Mutating a minibinder against a bacterial RNA 2',3'-cyclic phosphodiesterase

Target sequence, from the phosphodiesterase: MRTFIAVGISSEAREKIAQIQVEFRKGDTDVKWVEPKNLHVTLKFLGEVSEDKLSGVIEKTRLAVSGISNFRVHLSGLGSFPNLRSPRVVWVGVSEGKAELKNLSERIEENLSYLGFAKEKREFSAHLTIGRVRSPRGKGKLVKKIEELERCDLGEFSMDKVLVMESQLSSKGPTYRIIEEVNLK

Starting sequence of the 68-residue binder: SIEELVKFLKSLGVEMTPEEIRQMIKNGQAAMLVATFDNEAEKRKIVRLFKALGDDDVSEEEIRLLSQ

Backbone model:
Amino acid sequence: MRTFIAVGISSEAREKIAQIQVEFRKGDTDVKWVEPKNLHVTLKFLGEVSEDKLSGVIEKTRLAVSGISNFRVHLSGLGSFPNLRSPRVVWVGVSEGKAELKNLSERIEENLSYLGFAKEKREFSAHLTIGRVRSPRGKGKLVKKIEELERCDLGEFSMDKVLVMESQLSSKGPTYRIIEEVNLK
Amino acid sequence: SIEELVKFLKSLGVEMTPEEIRQMIKNGQAAMLVATFDNEAEKRKIVRLFKALGDDDVSEEEIRLLSQ
């Protein structure tokens, strides 16, 4: 099964983002907005994981989070990827909790390497994708709205668990299922 | 070369400086950029150009996940 390790966001942050997406949809912009239920921050993509390896993935994830306390995450600000001149992805920033998410990602990389999942060589960058731009239609209005929301406050919450997730891809988009929740201390 | 990637992306409507491309490689975000395109021949050429710059970890599986 296609497996990835992620963290979720609070229901309050999810609703605030959903409201922002509604406001963007009122404009003439060509963006496929991420369904609020699918909003997450990916820590590691594992690819195809056989069912007989899945229990090992869960156990190594538990080891990776062992001894890590709950920590605060603050979501604020909108941006675009790769830049504002040519926006392709709309994202929400992590203004507090970046170092903790990076540490968590690094521990997951280390522990899963013992199961043969190659370690990521590149630096972890926490972000939350909320939409994918489909065409340049409405770009000026899109960029203006992103800039207006550059410093928006989307709330803070306690990060208390890591999710082992299955992804099933279809023409309708991804369907995500939680295989296991792994609690922090 | 980095000049080839800059020129090709510009032809597809994406303007990036060489420094922005270097930062994208450092941050491991090339697959995210590739995933924003629909044309498979264009995606393959972008991947080849990133790999020529030393970004060997760009994977088709990651691109497919991020395309959703």

The site centered on target F81, the loop after it (P82, N83, R85, S86) and R88. Helices 2 and 3 of the binder covered F81, while the loop before helix 2 ran alongside target N83 to S86. The binder's C-terminal end reached target F45 and R132, and two of its aspartates lay near the charged target loop from E120 to E123. All structures and binding effects described here were predicted by computation, and none was measured in a laboratory. Each variant was made from, and compared with, the working design, meaning the best sequence up to that point.

1. E61Q+L66Q left predicted affinity essentially unchanged. Both positions lay in binder helix 5. E61 had only grazed target R2, and Q61 found no lasting partner. The backbone hydrogen bond from L66 to target R132 gave way to faint contact between Q66 and target F45 and R122, which suggested that the bond was dispensable. The starting sequence remained the working design.

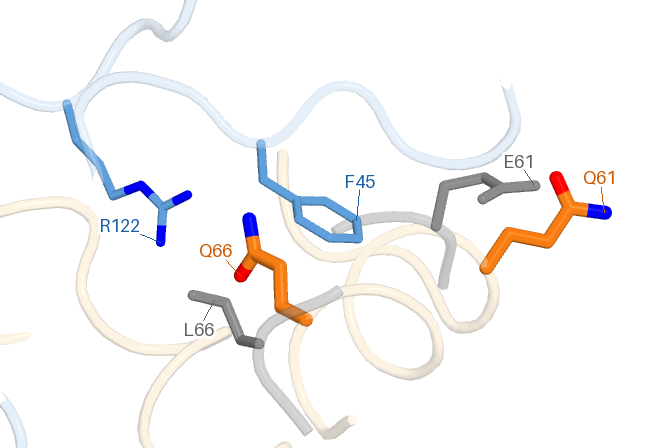
E61Q+L66Q near target F45 and R122, with the old binder laid onto the new pose; old side chains are gray, new ones orange and target residues blue. Throughout, dashed lines are the polar contacts of just the one model drawn; some don't hold up in repeat predictions, and the text doesn't count them.

2. With M16H+Q29R+Q68Y, predicted affinity was much lower, and the variant was dropped. Binder M16 had rested on target P82, Q29 on target F81, and Q68 on target L169 and P174, with a backbone hydrogen bond to target R132. No reliable binding arrangement emerged, so the new contacts were unknown. A more polar ring beside the proline, or a positive charge on an arginine-rich surface, may have been unfavorable.

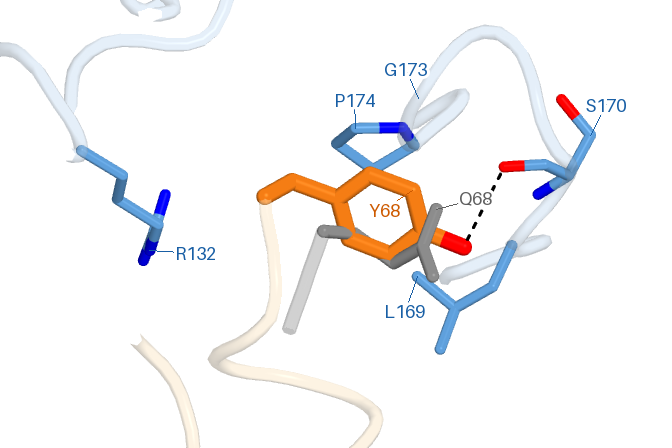
Q68Y with target R132, L169 and P174.

3. V14M+L65A+L66G was predicted to be damaging and was not kept. In the binder loop, M14 retained the valine's contacts with target S86 and R88 and also reached P82. In helix 5, however, A65 lost the leucine's packing against target F45, and G66 lost the bond to target R132. Since variant 1 had tolerated losing that bond, likelier causes were the uncovering of F45 or the weakening of the helix by glycine.

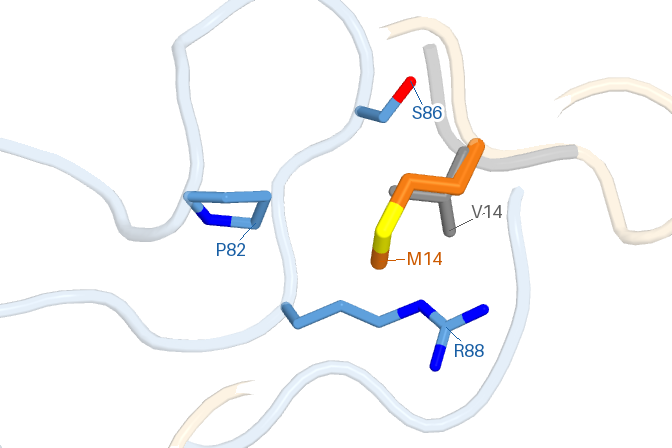
V14M with target P82, S86 and R88.

4. Predicted affinity decreased sharply with L33F+T36Q, which was discarded. In binder helix 3, L33 had fitted against target F81 and P82, while T36 had both packed against and hydrogen-bonded to target R88. Both replacements were larger, and the complex could no longer be modelled with confidence. Crowding at the center of the interface was a plausible cause.

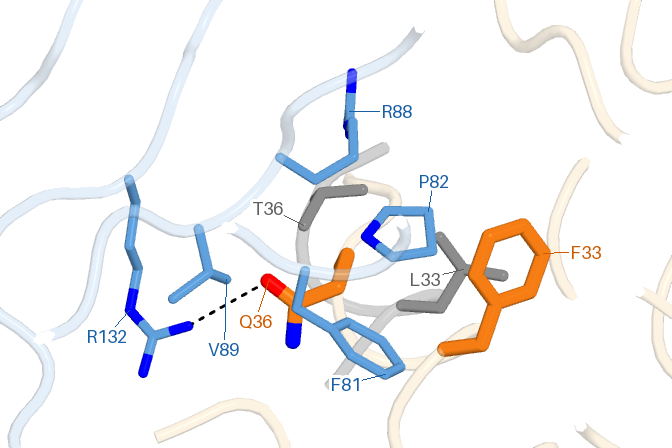
L33F+T36Q with target F81, P82 and R88.

5. M24F+T36D+D57E was predicted to be severely damaging and was set aside. It placed a rigid ring where binder M24 had met target F81, replaced the threonine at target R88, and lengthened an acidic side chain already near target E120. No dependable docked structure resulted. Aspartate might seem a natural partner for arginine, but it lacks threonine's methyl group and favors helices poorly. The accompanying mutations left its own effect unresolved.

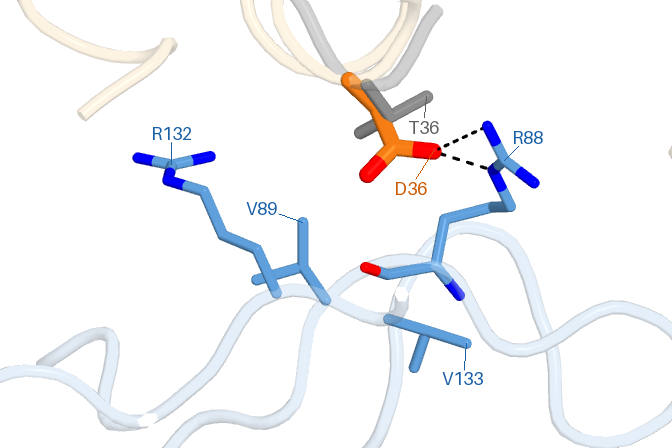
T36D with target R88, V89 and R132.

6. For E20A+M32D+L65Y, predicted affinity was far lower, and the working design stood. In binder helix 2, A20 gave up the glutamate's hydrogen bond to target N83 and salt bridge to target R85. Binder D32 still touched target F81, lost H127 and paired with R122, while Y65 packed against target F4 and F45 and hydrogen-bonded to H40 and T42. These gains evidently did not compensate, perhaps because E20 was an anchor or because a charge beside F81 was costly to shield from water.

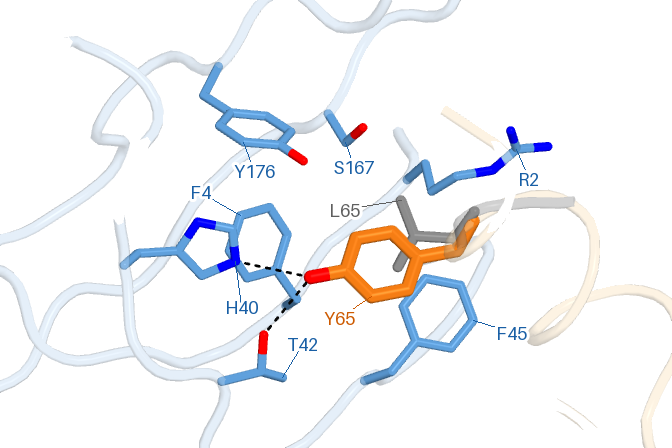
L65Y with target F4, H40, T42 and F45.

7. E20N+Q29L+D55L brought a large decrease in predicted affinity and was rejected. It removed the binder charges that had paired E20 with target R85 and D55 with target R122, and made the side chain at binder position 29, beside target F81, nonpolar. The variant could not be placed reliably on the target. As in variant 6, the loss of E20 was a suspect, although it was not tested alone.

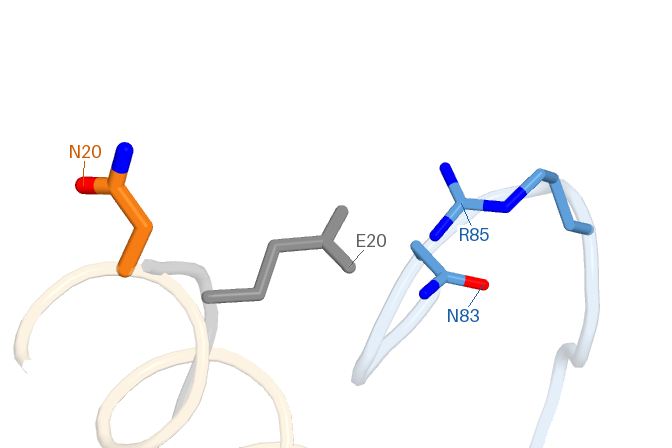
E20N with target N83 and R85, the variant laid onto the earlier design's pose.

8. Predicted affinity increased with E15D+N27K+M32Q, which became the working design. Binder D15 kept the backbone hydrogen bonds to target N83, R85 and S86 and added a salt bridge to R85, possibly because the shorter side chain positioned its charge better. In helix 2, N27 had merely brushed target R122 and E123, whereas K27 formed a backbone-to-backbone hydrogen bond with E123. Binder Q32 lost target H127 but stayed against F81, without the charge that aspartate had brought there. Binder D57 no longer sat near the like charge of target E120, although binder E62 now did. The gain could not be assigned to any one mutation.

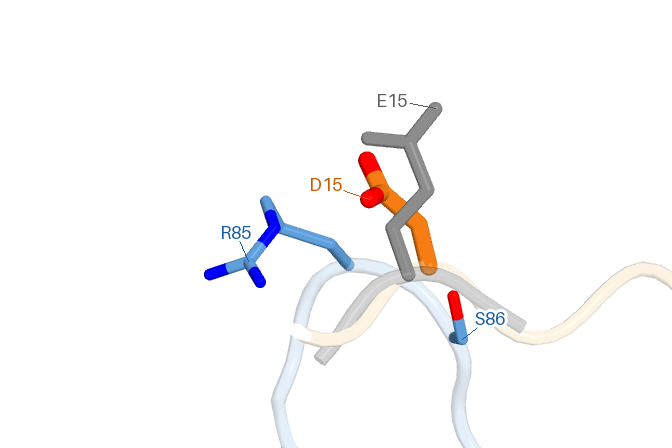
E15D with target R85 and S86.

9. L33R+S67V was predicted to be highly damaging and was abandoned. Binder S67, near the C terminus, had made only glancing contact with target R2, but L33 had occupied the nonpolar surface of target F81 and P82. No trustworthy complex was obtained. Arginine at position 33 was the likelier cause, since it would bring a long, positive side chain onto that surface and close to target R88.

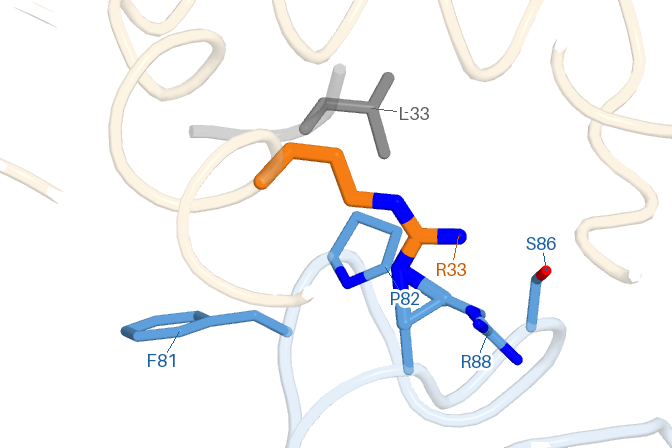
L33R with target F81, P82, S86 and R88.

10. M24L+V47A gave higher predicted affinity and was adopted as the working design. Binder L24 packed against target F81 as methionine had, and binder T36 now touched that ring too, while binder L65 lost a contact with target G47. Position 47, in helix 4, had no lasting target contact with either side chain. The less flexible leucine may have fitted F81 better, or alanine may have stabilized its helix; the contacts did not distinguish these possibilities.

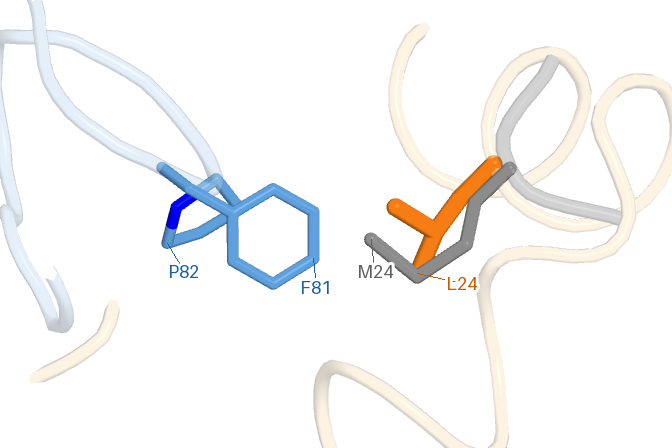
M24L with target F81 and P82.

11. Predicted affinity was much lower for M16W+D57Y, so neither mutation was retained. Binder W16 kept the contact with target P82 and added packing and a hydrogen bond to S86. Its neighbors fared worse: binder V14 lost target S86 and R88, and D15 lost its backbone bond to target N83. The bulky ring had apparently displaced the binder loop. Meanwhile, binder Y57 still lay against target K121 but lacked the salt bridge that D57 made there in the working design.

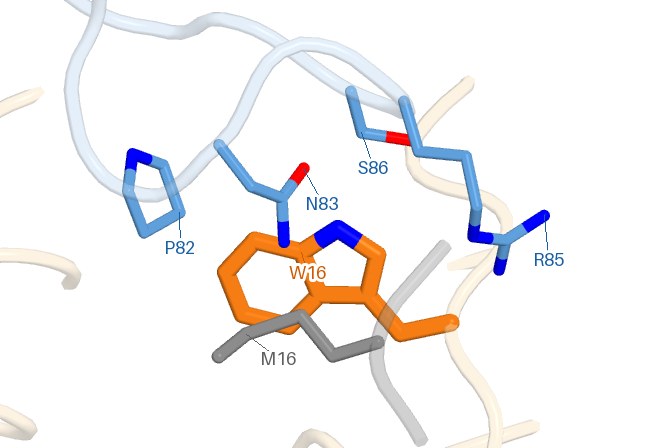
M16W with target P82, N83, R85 and S86.

12. E3Q+L5A+D57E decreased predicted affinity and was not carried forward. Positions 3 and 5, in binder helix 1, had no persistent target contacts before or after. Binder E57 exchanged the aspartate's packing and salt bridge with target K121 for a backbone hydrogen bond, so conserving the charge did not conserve the interaction. L5A may also have weakened the binder's own packing.

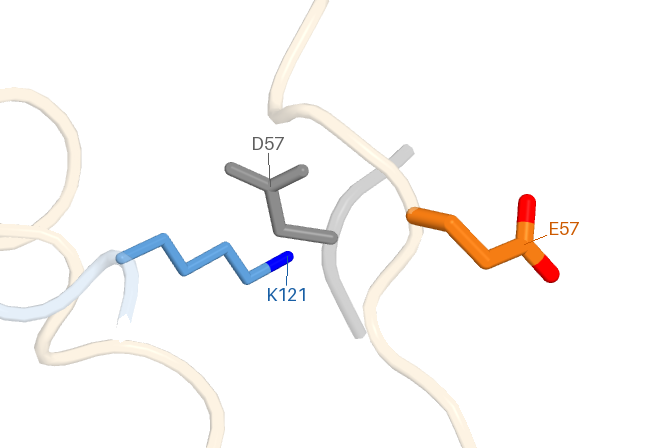
D57E with target K121.

13. K51M+D56K was predicted to be tolerated, with no clear gain, and the working design was unchanged. Neither binder position, in helix 4 and the following loop, engaged the target in either form, which probably explained why even a charge reversal mattered little. A backbone hydrogen bond appeared between binder G13 and target K139 without evident benefit.

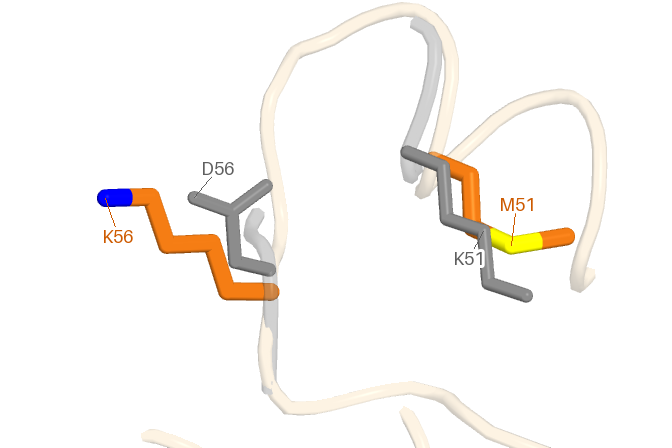
K51M+D56K, with no target residue close enough to be drawn.

14. With L24M+Q32P+I63V, predicted affinity was lower, and the variant was left behind. Binder M24 still met target F81, and position 63 in helix 5 stayed out of contact. Binder P32 packed against target F81 and R122 but lacked the hydrogen bond that Q32 made to R122 in the working design. Further away, binder D15 lost its salt bridge to target R85, and E20 its hydrogen bond to N83. Proline may have distorted helix 3, though reversing M24L could also have contributed.

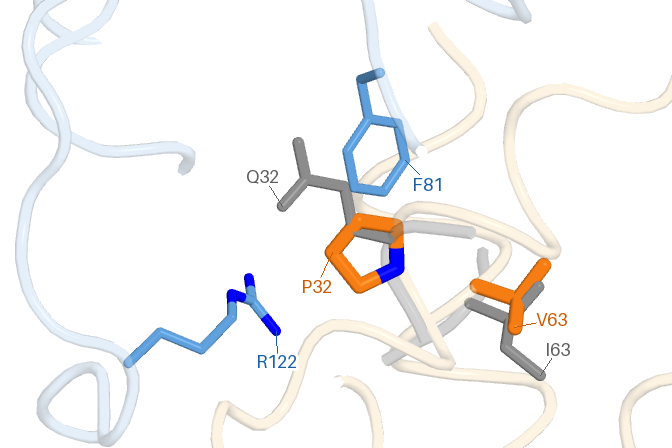
Q32P+I63V with target F81 and R122.

15. E3Q+R44Q made no appreciable difference to predicted affinity and was not adopted. These binder positions, in helices 1 and 4, had no stable contact with the target before or after mutation. The result suggested that the decrease in variant 12 had come from L5A or D57E rather than E3Q.

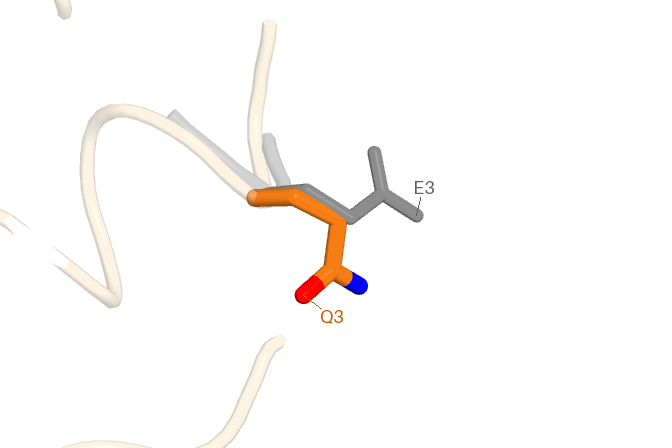
E3Q, with no target residue close enough to be drawn.

The best design overall was variant 10, which carried E15D+M24L+N27K+M32Q+V47A and had higher predicted affinity than the starting binder. Its sequence was: SIEELVKFLKSLGVDMTPEEIRQLIKKGQAAQLVATFDNEAEKRKIARLFKALGDDDVSEEEIRLLSQ

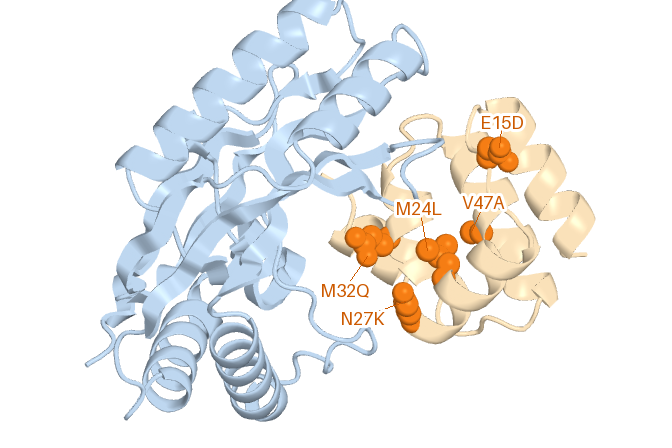
The whole final complex, with the target pale blue, the binder pale orange and side chains that differ from the start as orange spheres.

The predictions favored a binder that covered target F81 and P82 with moderately sized side chains: nonpolar M16, L24 and L33, flanked by uncharged, polar Q29 and Q32, the latter also hydrogen-bonding to target R122. Target R88 was held by the small, hydroxyl-bearing T36, with packing from binder V14 and F37. Along target N83 to S86, the favored arrangement combined backbone hydrogen bonds with acidic binder residues, D15 and E20, both paired with R85. At the edges, the short, acidic D57 suited target K121, and binder L65 and L66 covered target F45.

The predictions disfavored variants that put aromatic rings at binder positions 16, 24 or 33, charges around target F81, or proline or glycine in the contacting helices, as well as those that replaced E20, T36 or D57. Because mutations were always combined, these position-by-position preferences remained inferences. New contacts were no guarantee of higher predicted affinity when established ones were lost along the way.